The target is a DUF465 domain-containing protein from Aurantimonadaceae, possibly a single domain of it: MMRTQKIIPSLHPRLRTLAEYKARIEARIAAEMKRPLPDSIYLRSLKRLRLQAKDEAIAITKRLSSDGPSRPSAA

The starting binder is an antibody Fv: VH: QVQLQESGPGLVKPSETLSVTCTVSGGSLIGFLISWGWIRQPPGKGLEWIGSISPGVNTNYNPSLKSRVTISVDTSKNQFSLKLSSVTAADTAVYYCARGRPSDGGSENWWNNFYFDHWGQGTLVTVSS VL: DIQMTQSPSTLSASVGDSVTITCRASQSISSDLAWYQQKPGKAPKLLIYKASSLQSGVPSRFSGSGSGTEFTLTISSLQPDDFATYYCQQYYSLPLTFGQGTKLEIK

Structure prediction before any mutation:
Amino acid sequence: MMRTQKIIPSLHPRLRTLAEYKARIEARIAAEMKRPLPDSIYLRSLKRLRLQAKDEAIAITKRLSSDGPSRPSAA
Amino acid sequence: QVQLQESGPGLVKPSETLSVTCTVSGGSLIGFLISWGWIRQPPGKGLEWIGSISPGVNTNYNPSLKSRVTISVDTSKNQFSLKLSSVTAADTAVYYCARGRPSDGGSENWWNNFYFDHWGQGTLVTVSS
Amino acid sequence: DIQMTQSPSTLSASVGDSVTITCRASQSISSDLAWYQQKPGKAPKLLIYKASSLQSGVPSRFSGSGSGTEFTLTISSLQPDDFATYYCQQYYSLPLTFGQGTKLEIK
Repeated sequence: MMRTQKIIPSLHPRLRTLAEYKARIEARIAAEMKRPLPDSIYLRSLKRLRLQAKDEAIAITKRLSSDGPSRPSAA
Repeated sequence: QVQLQESGPGLVKPSETLSVTCTVSGGSLIGFLISWGWIRQPPGKGLEWIGSISPGVNTNYNPSLKSRVTISVDTSKNQFSLKLSSVTAADTAVYYCARGRPSDGGSENWWNNFYFDHWGQGTLVTVSS
Repeated sequence: DIQMTQSPSTLSASVGDSVTITCRASQSISSDLAWYQQKPGKAPKLLIYKASSLQSGVPSRFSGSGSGTEFTLTISSLQPDDFATYYCQQYYSLPLTFGQGTKLEIK
């Protein structure tokens, strides 16, 4: 039995650009961890941003599921 | 409440580097979907966006100034700074720092495009011999 | 680059009047438009974002409307404090650009 329509985050403009935002944060975390003396306060701030980006993506996905009247119901 | 204050020399000689620092108080420099911008206003003229920085994410510059502009952050002092190289009299302006908030709407790069909800008082930088 | 053109450049009005300032974008910016008020010697102050959303602390006599390429700022029942220069700004795409300004003067 085929699943009904699903949200593909990479195709939704706001979710795609949020994924790019998160990817940039992840690159900065990786770069900082490679430094001889990583700044732990900076790293904590970046990890907080990463979590907030994840939470925002979940919130957007949830809202799209409730706001999609043209979207077929999950069977 | 977030407050921003610009500081730096008010007089810069032609061909030298203009430098202005923005000190942020009442809030963290690093925040989710928060950007910090530099905007300038020549005396008696309109506003020109110079560039913006989203700490830990990216930096964007006005293409008209791109080769001469650097924006940097100092997270330990909760500051961000503007450097504009090779200045001329055309760079005489009031320089503002401002906090940017993203679009929540239909633009493709909504986290990268900002309106400015808090501004510093501005600092006049004059380029003169 | 998206060019923002304001009209009129200067507007004279009396306390108690209602006025409308127009901002046109050279291409569609959806609703990604902000309005700022600037008094002489002061920084710009955000009034409206997302074309029609009133910033916290801004009096309700300020309102914005529009989408696409044409936007308006309306100030009803002008107060002495409202005589200033007004700027629109698009934030749909980089570079971020401002209109040239509208100076609202007391008649």

The site is mostly helical, with nonpolar surface from target L18, Y21, Y42, L49 and A53 lying among charged residues such as R14, R24 and E56. The Fv meets it through VH, mainly by the CDR loops. Binder residues are labelled VH, all others belong to the target, and numbering is sequential along each chain. Every structure and outcome here is a computer prediction, and no binding has been measured. Each candidate is built on and compared with the reference, the best design so far.

Candidate 1 is VH F32→Y, at a CDR-H1 ring that lies against L18, Y21, Q52, A53 and E56. Its rank is essentially unchanged. The hydroxyl hydrogen-bonds to E56, but L18 contact goes and VH W110 and W111 lose contacts, so gains and losses may cancel.

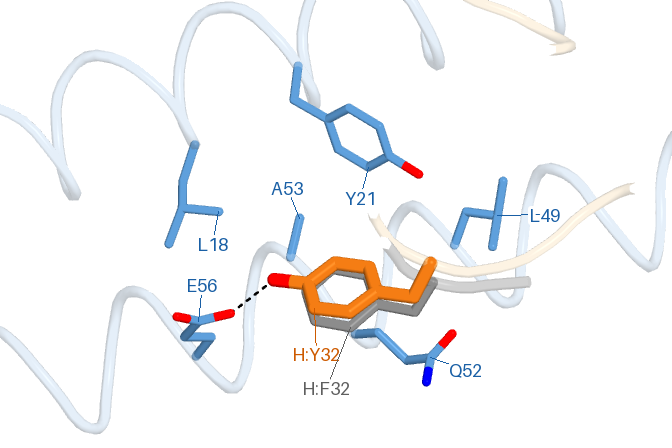
VH F32→Y near target Y21, Q52 and E56, with the old side chain gray, the new one orange and target residues blue. In every panel, a dashed line is a polar contact in that particular model; a bond that most other predictions lack is treated as absent in the text.

Candidate 2 is VH G31→S + S103→G. The glycine grazes Y21 and L49, and the serine has no steady contact. Predicted binding stays level. Both new residues only skim the target, which probably leaves little to gain.

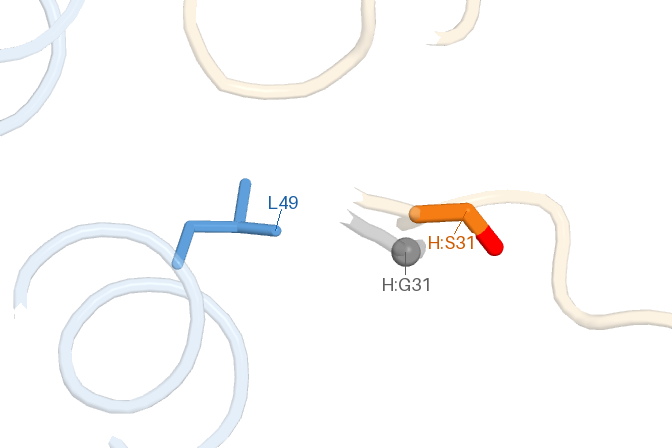
VH G31→S beside target L49.

Candidate 3 is VH V57→I + E108→P. The CDR-H2 valine rests on Y21 and R24, while the CDR-H3 glutamate's backbone hydrogen-bonds to T17. The modelled interface deteriorates. The pose shifts: isoleucine trades Y21 for a backbone bond to R28, and proline, which has no amide hydrogen, loses T17. Either mutation could be responsible.

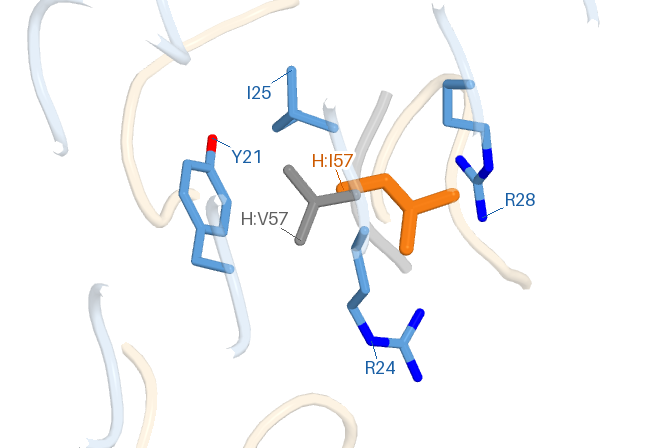
VH V57→I with target Y21, R24, I25 and R28.

Candidate 4, VH L33→G, removes a side chain that touches Y21, from a residue whose backbone also hydrogen-bonds there. It is predicted to bind more weakly. The bond survives but the packing is gone, suggesting that nonpolar bulk matters here.

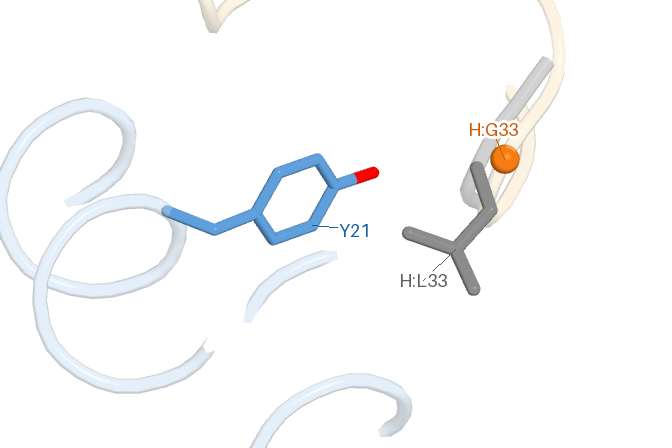
VH L33→G beside target Y21.

Candidate 5, VH F32→W, enlarges the ring lying between L18, Y21 and the Q52 to E56 stretch. This ranks worse. Tryptophan misses L18, and neighbouring VH L33 loses its hold on Y21, perhaps displaced by the larger ring.

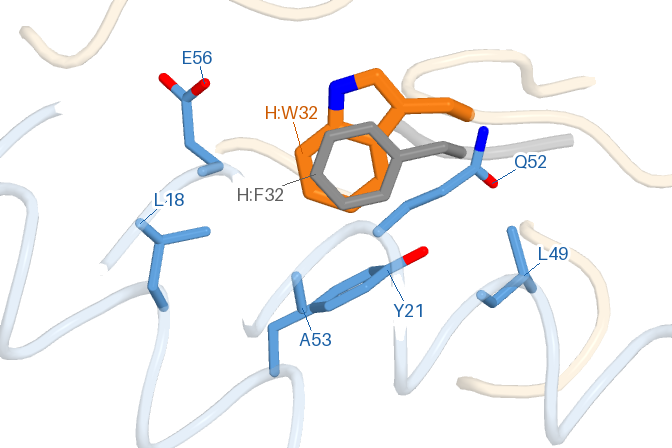
VH F32→W among target L18, Y21, Q52 and E56.

Candidate 6 is VH I30→L + F32→L. The isoleucine sits on Y42, S45 and L49, and the phenylalanine reaches from L18 to E56. Weaker binding is predicted. VH L30 gives up L49 while gaining a backbone bond to R48, and VH L32 falls short of E56. Both remain hydrophobic, so shape may be the difficulty.

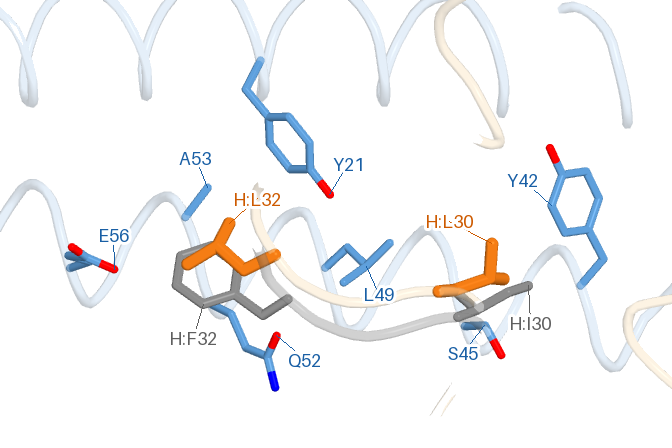
VH I30→L + F32→L with target Y21, Y42, L49 and E56.

Candidate 7 is VH L33→F + W111→F. The leucine touches only Y21, whereas the tryptophan covers T17, E20, Y21 and R24 and hydrogen-bonds to the T17 backbone. The modelled interface improves, and this becomes the reference. VH F33 spreads across R14, T17, L18 and Y21. VH F111 keeps only R24, but VH W110 takes up E20 and Y21. The rings seem to share the helix more effectively, though neither mutation is tested alone.

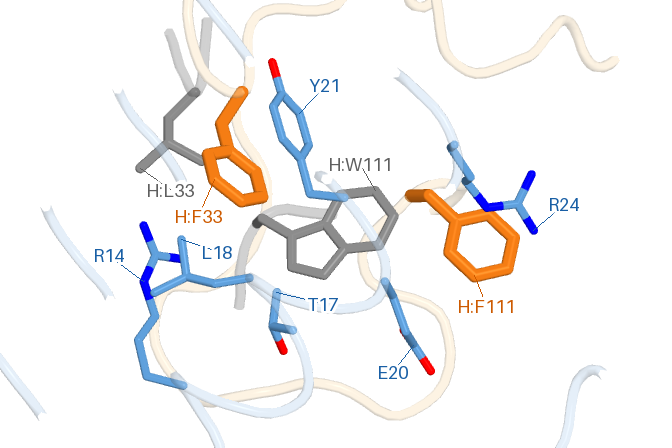
VH L33→F + W111→F along target R14, T17, L18, E20, Y21 and R24.

Candidate 8 tries VH F32→Y in this new setting, where the phenylalanine contacts Y21, Q52 and A53. It is predicted to bind more tightly and is carried forward. Tyrosine retains that packing and hydrogen-bonds to E56 and the Q52 backbone. Unlike in candidate 1, no contact is sacrificed, possibly because VH F33 now covers L18.

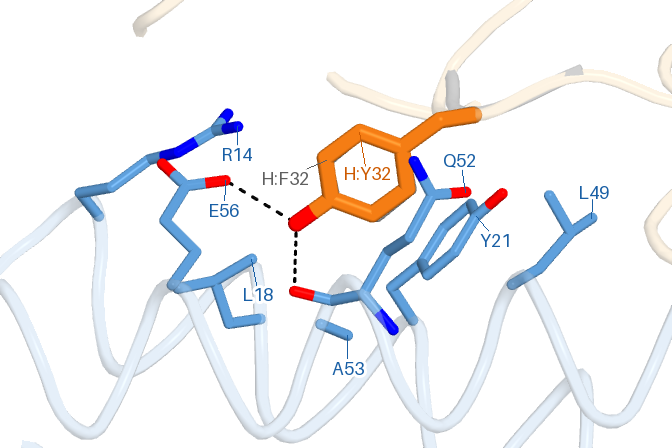
VH F32→Y with target Y21, Q52, A53 and E56.

Candidate 9, VH I30→W + G31→Q, replaces the isoleucine on Y42, S45 and L49 and the glycine near Y21 and L49. It ranks far worse. No reliable pose emerges, so crowding by the larger side chains is only a guess.

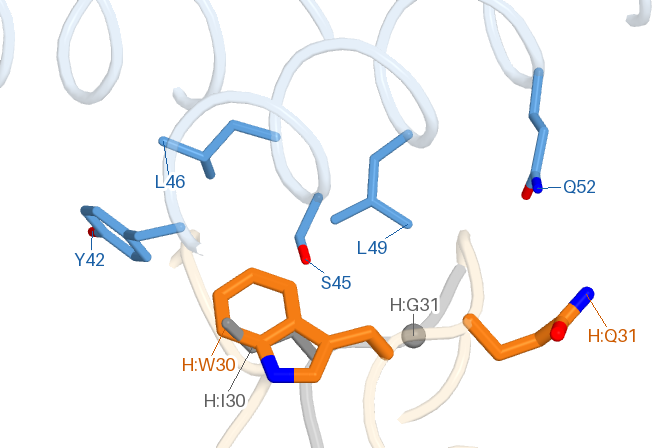
VH I30→W + G31→Q near target Y42, S45 and L49.

Candidate 10 is VH Y32→K + F33→W, changing the adjacent rings that flank Y21 and reach E56 and R14 respectively. Predicted binding is much weaker, and the Fv cannot be placed with confidence. Lysine might pair with E56, but it lacks a flat packing face, and tryptophan may be too large.

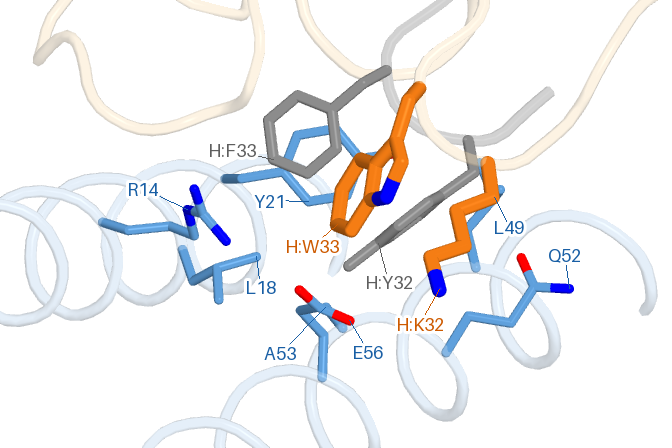
VH Y32→K + F33→W with target R14, L18, Y21 and E56.

Candidate 11 is VH D104→S, at an aspartate with no lasting target contact in the reference. The ranking holds steady. Serine finds no partner either, consistent with a side chain that contributes little.

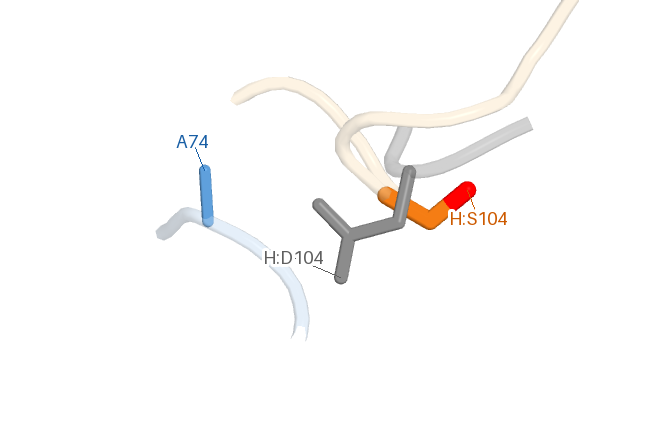
VH D104→S with target A74.

Candidate 12, VH V57→P, replaces a valine that now leans on R24. The modelled interface deteriorates. Proline leaves R24 and merely brushes R28, perhaps because its constrained backbone reshapes the loop.

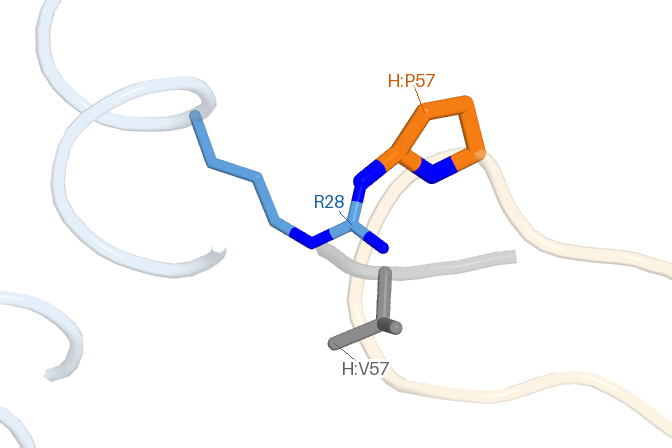
VH V57→P near target R28, with the old binder superimposed on the new pose.

Candidate 13 is VH I30→L + F33→Y. The isoleucine contacts Y42, S45 and L49, and the phenylalanine R14, T17, L18 and Y21. This pair ranks much worse. Leucine again loses L49, while tyrosine loses T17 and the backbone bond to Y21. A hydroxyl may fit poorly there, but the two effects cannot be separated.

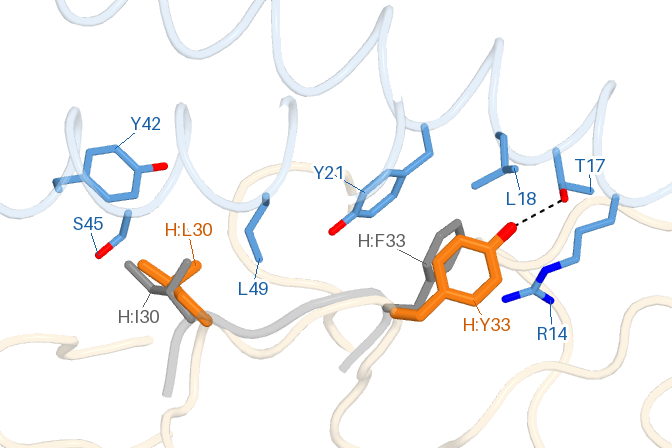
VH I30→L + F33→Y with target T17, Y21, Y42 and L49.

Candidate 14 is VH S54→L + G105→D. The serine makes no regular contact, and the glycine only just reaches T17. Tighter binding is predicted, making this the reference. VH D105 settles against P13 and R14 and forms a salt bridge with the arginine. VH Y32 gains L49, and VH V57 gains Y21 and a backbone bond to R24. The charge pair is a plausible cause, although VH L54, still without steady contact, could help indirectly.

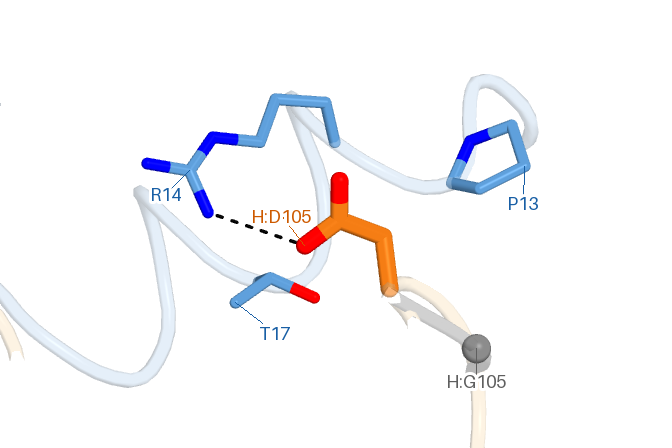
VH G105→D with target P13, R14 and T17.

Candidate 15, VH Y32→F, removes the hydroxyl bonded to E56 from a ring lying on Y21, L49, Q52 and A53. Predicted binding hardly changes, and tyrosine stays. Phenylalanine preserves all the packing, so the ring appears to matter most, with the hydroxyl's value depending on its surroundings.

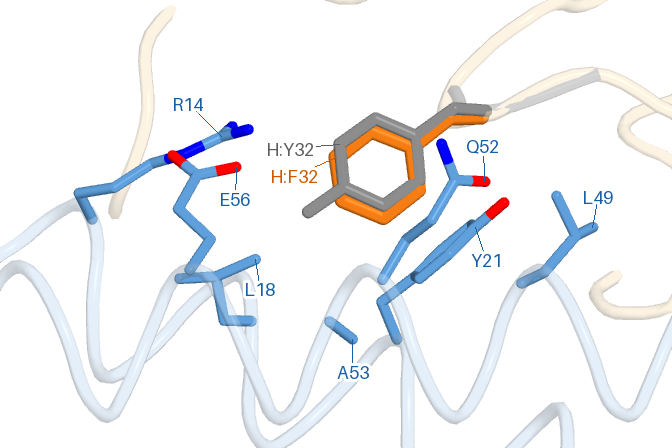
VH Y32→F among target Y21, L49, Q52, A53 and E56.

Candidate 16 is VH Y32→E + F111→L, replacing the tyrosine that spans Y21 to E56 and the phenylalanine on E20 and R24. The modelled interface deteriorates sharply, leaving no trustworthy pose. Glutamate would bring negative charge near E56 and nonpolar surface, though losing either ring could contribute.

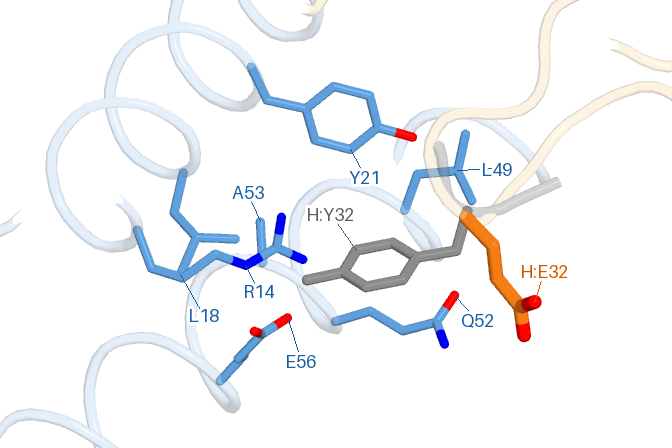
VH Y32→E near target Y21, L49 and E56, with the variant superimposed on the earlier design's pose.

Candidate 17 is VH F33→E + P55→V. The phenylalanine covers R14, T17, L18 and Y21, and the proline lightly touches Y42 and L46. It is predicted to bind far more weakly. Glutamate forms a salt bridge with R14 but abandons the packing and sits near the like-charged E56, while valine remains peripheral. A charge pair seems a poor substitute for this ring.

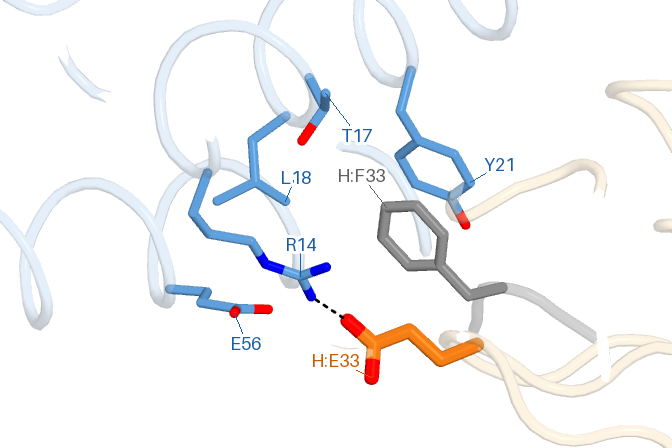
VH F33→E with target R14, T17, L18, Y21 and E56.

The best design is candidate 14, carrying VH F32→Y, L33→F, S54→L, G105→D and W111→F. It ranks far better than the start and has a confidently modelled interface: VH: QVQLQESGPGLVKPSETLSVTCTVSGGSLIGYFISWGWIRQPPGKGLEWIGSILPGVNTNYNPSLKSRVTISVDTSKNQFSLKLSSVTAADTAVYYCARGRPSDDGSENWFNNFYFDHWGQGTLVTVSS VL: DIQMTQSPSTLSASVGDSVTITCRASQSISSDLAWYQQKPGKAPKLLIYKASSLQSGVPSRFSGSGSGTEFTLTISSLQPDDFATYYCQQYYSLPLTFGQGTKLEIK

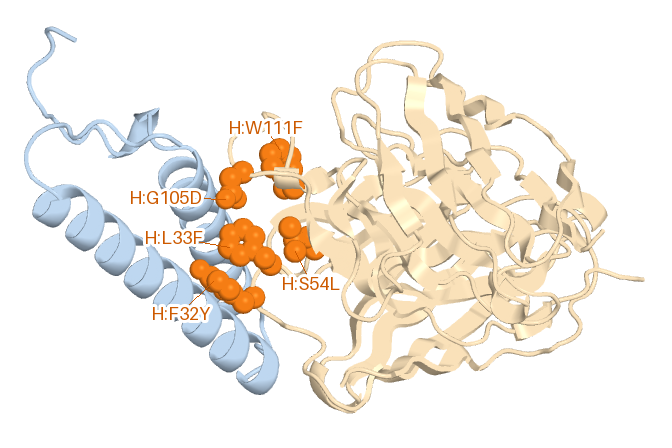
The final complex, with the target pale blue, the binder pale orange and side chains that differ from the start as orange spheres.

The predictions favor aromatic packing around target Y21: phenylalanine at VH 33 reaching R14, T17 and L18, and tyrosine or phenylalanine at VH 32 facing L49, Q52 and A53. VH W110 and F111 extend this cover to E20 and R24. Branched nonpolar residues hold the flanks, with VH I30 on Y42, S45 and L49 and VH V57 on Y21 and R24, while framework VH T75 meets D39 and Y42. Negative charge seems best placed at the edge, where VH D105 pairs with R14.

The predictions disfavor tryptophan at VH 32, glycine at VH 33 and proline at VH 57. On the less certain evidence of paired mutations, they also argue against charge at VH 32 or 33, rings larger than phenylalanine at VH 33, and replacing VH I30 with leucine or tryptophan.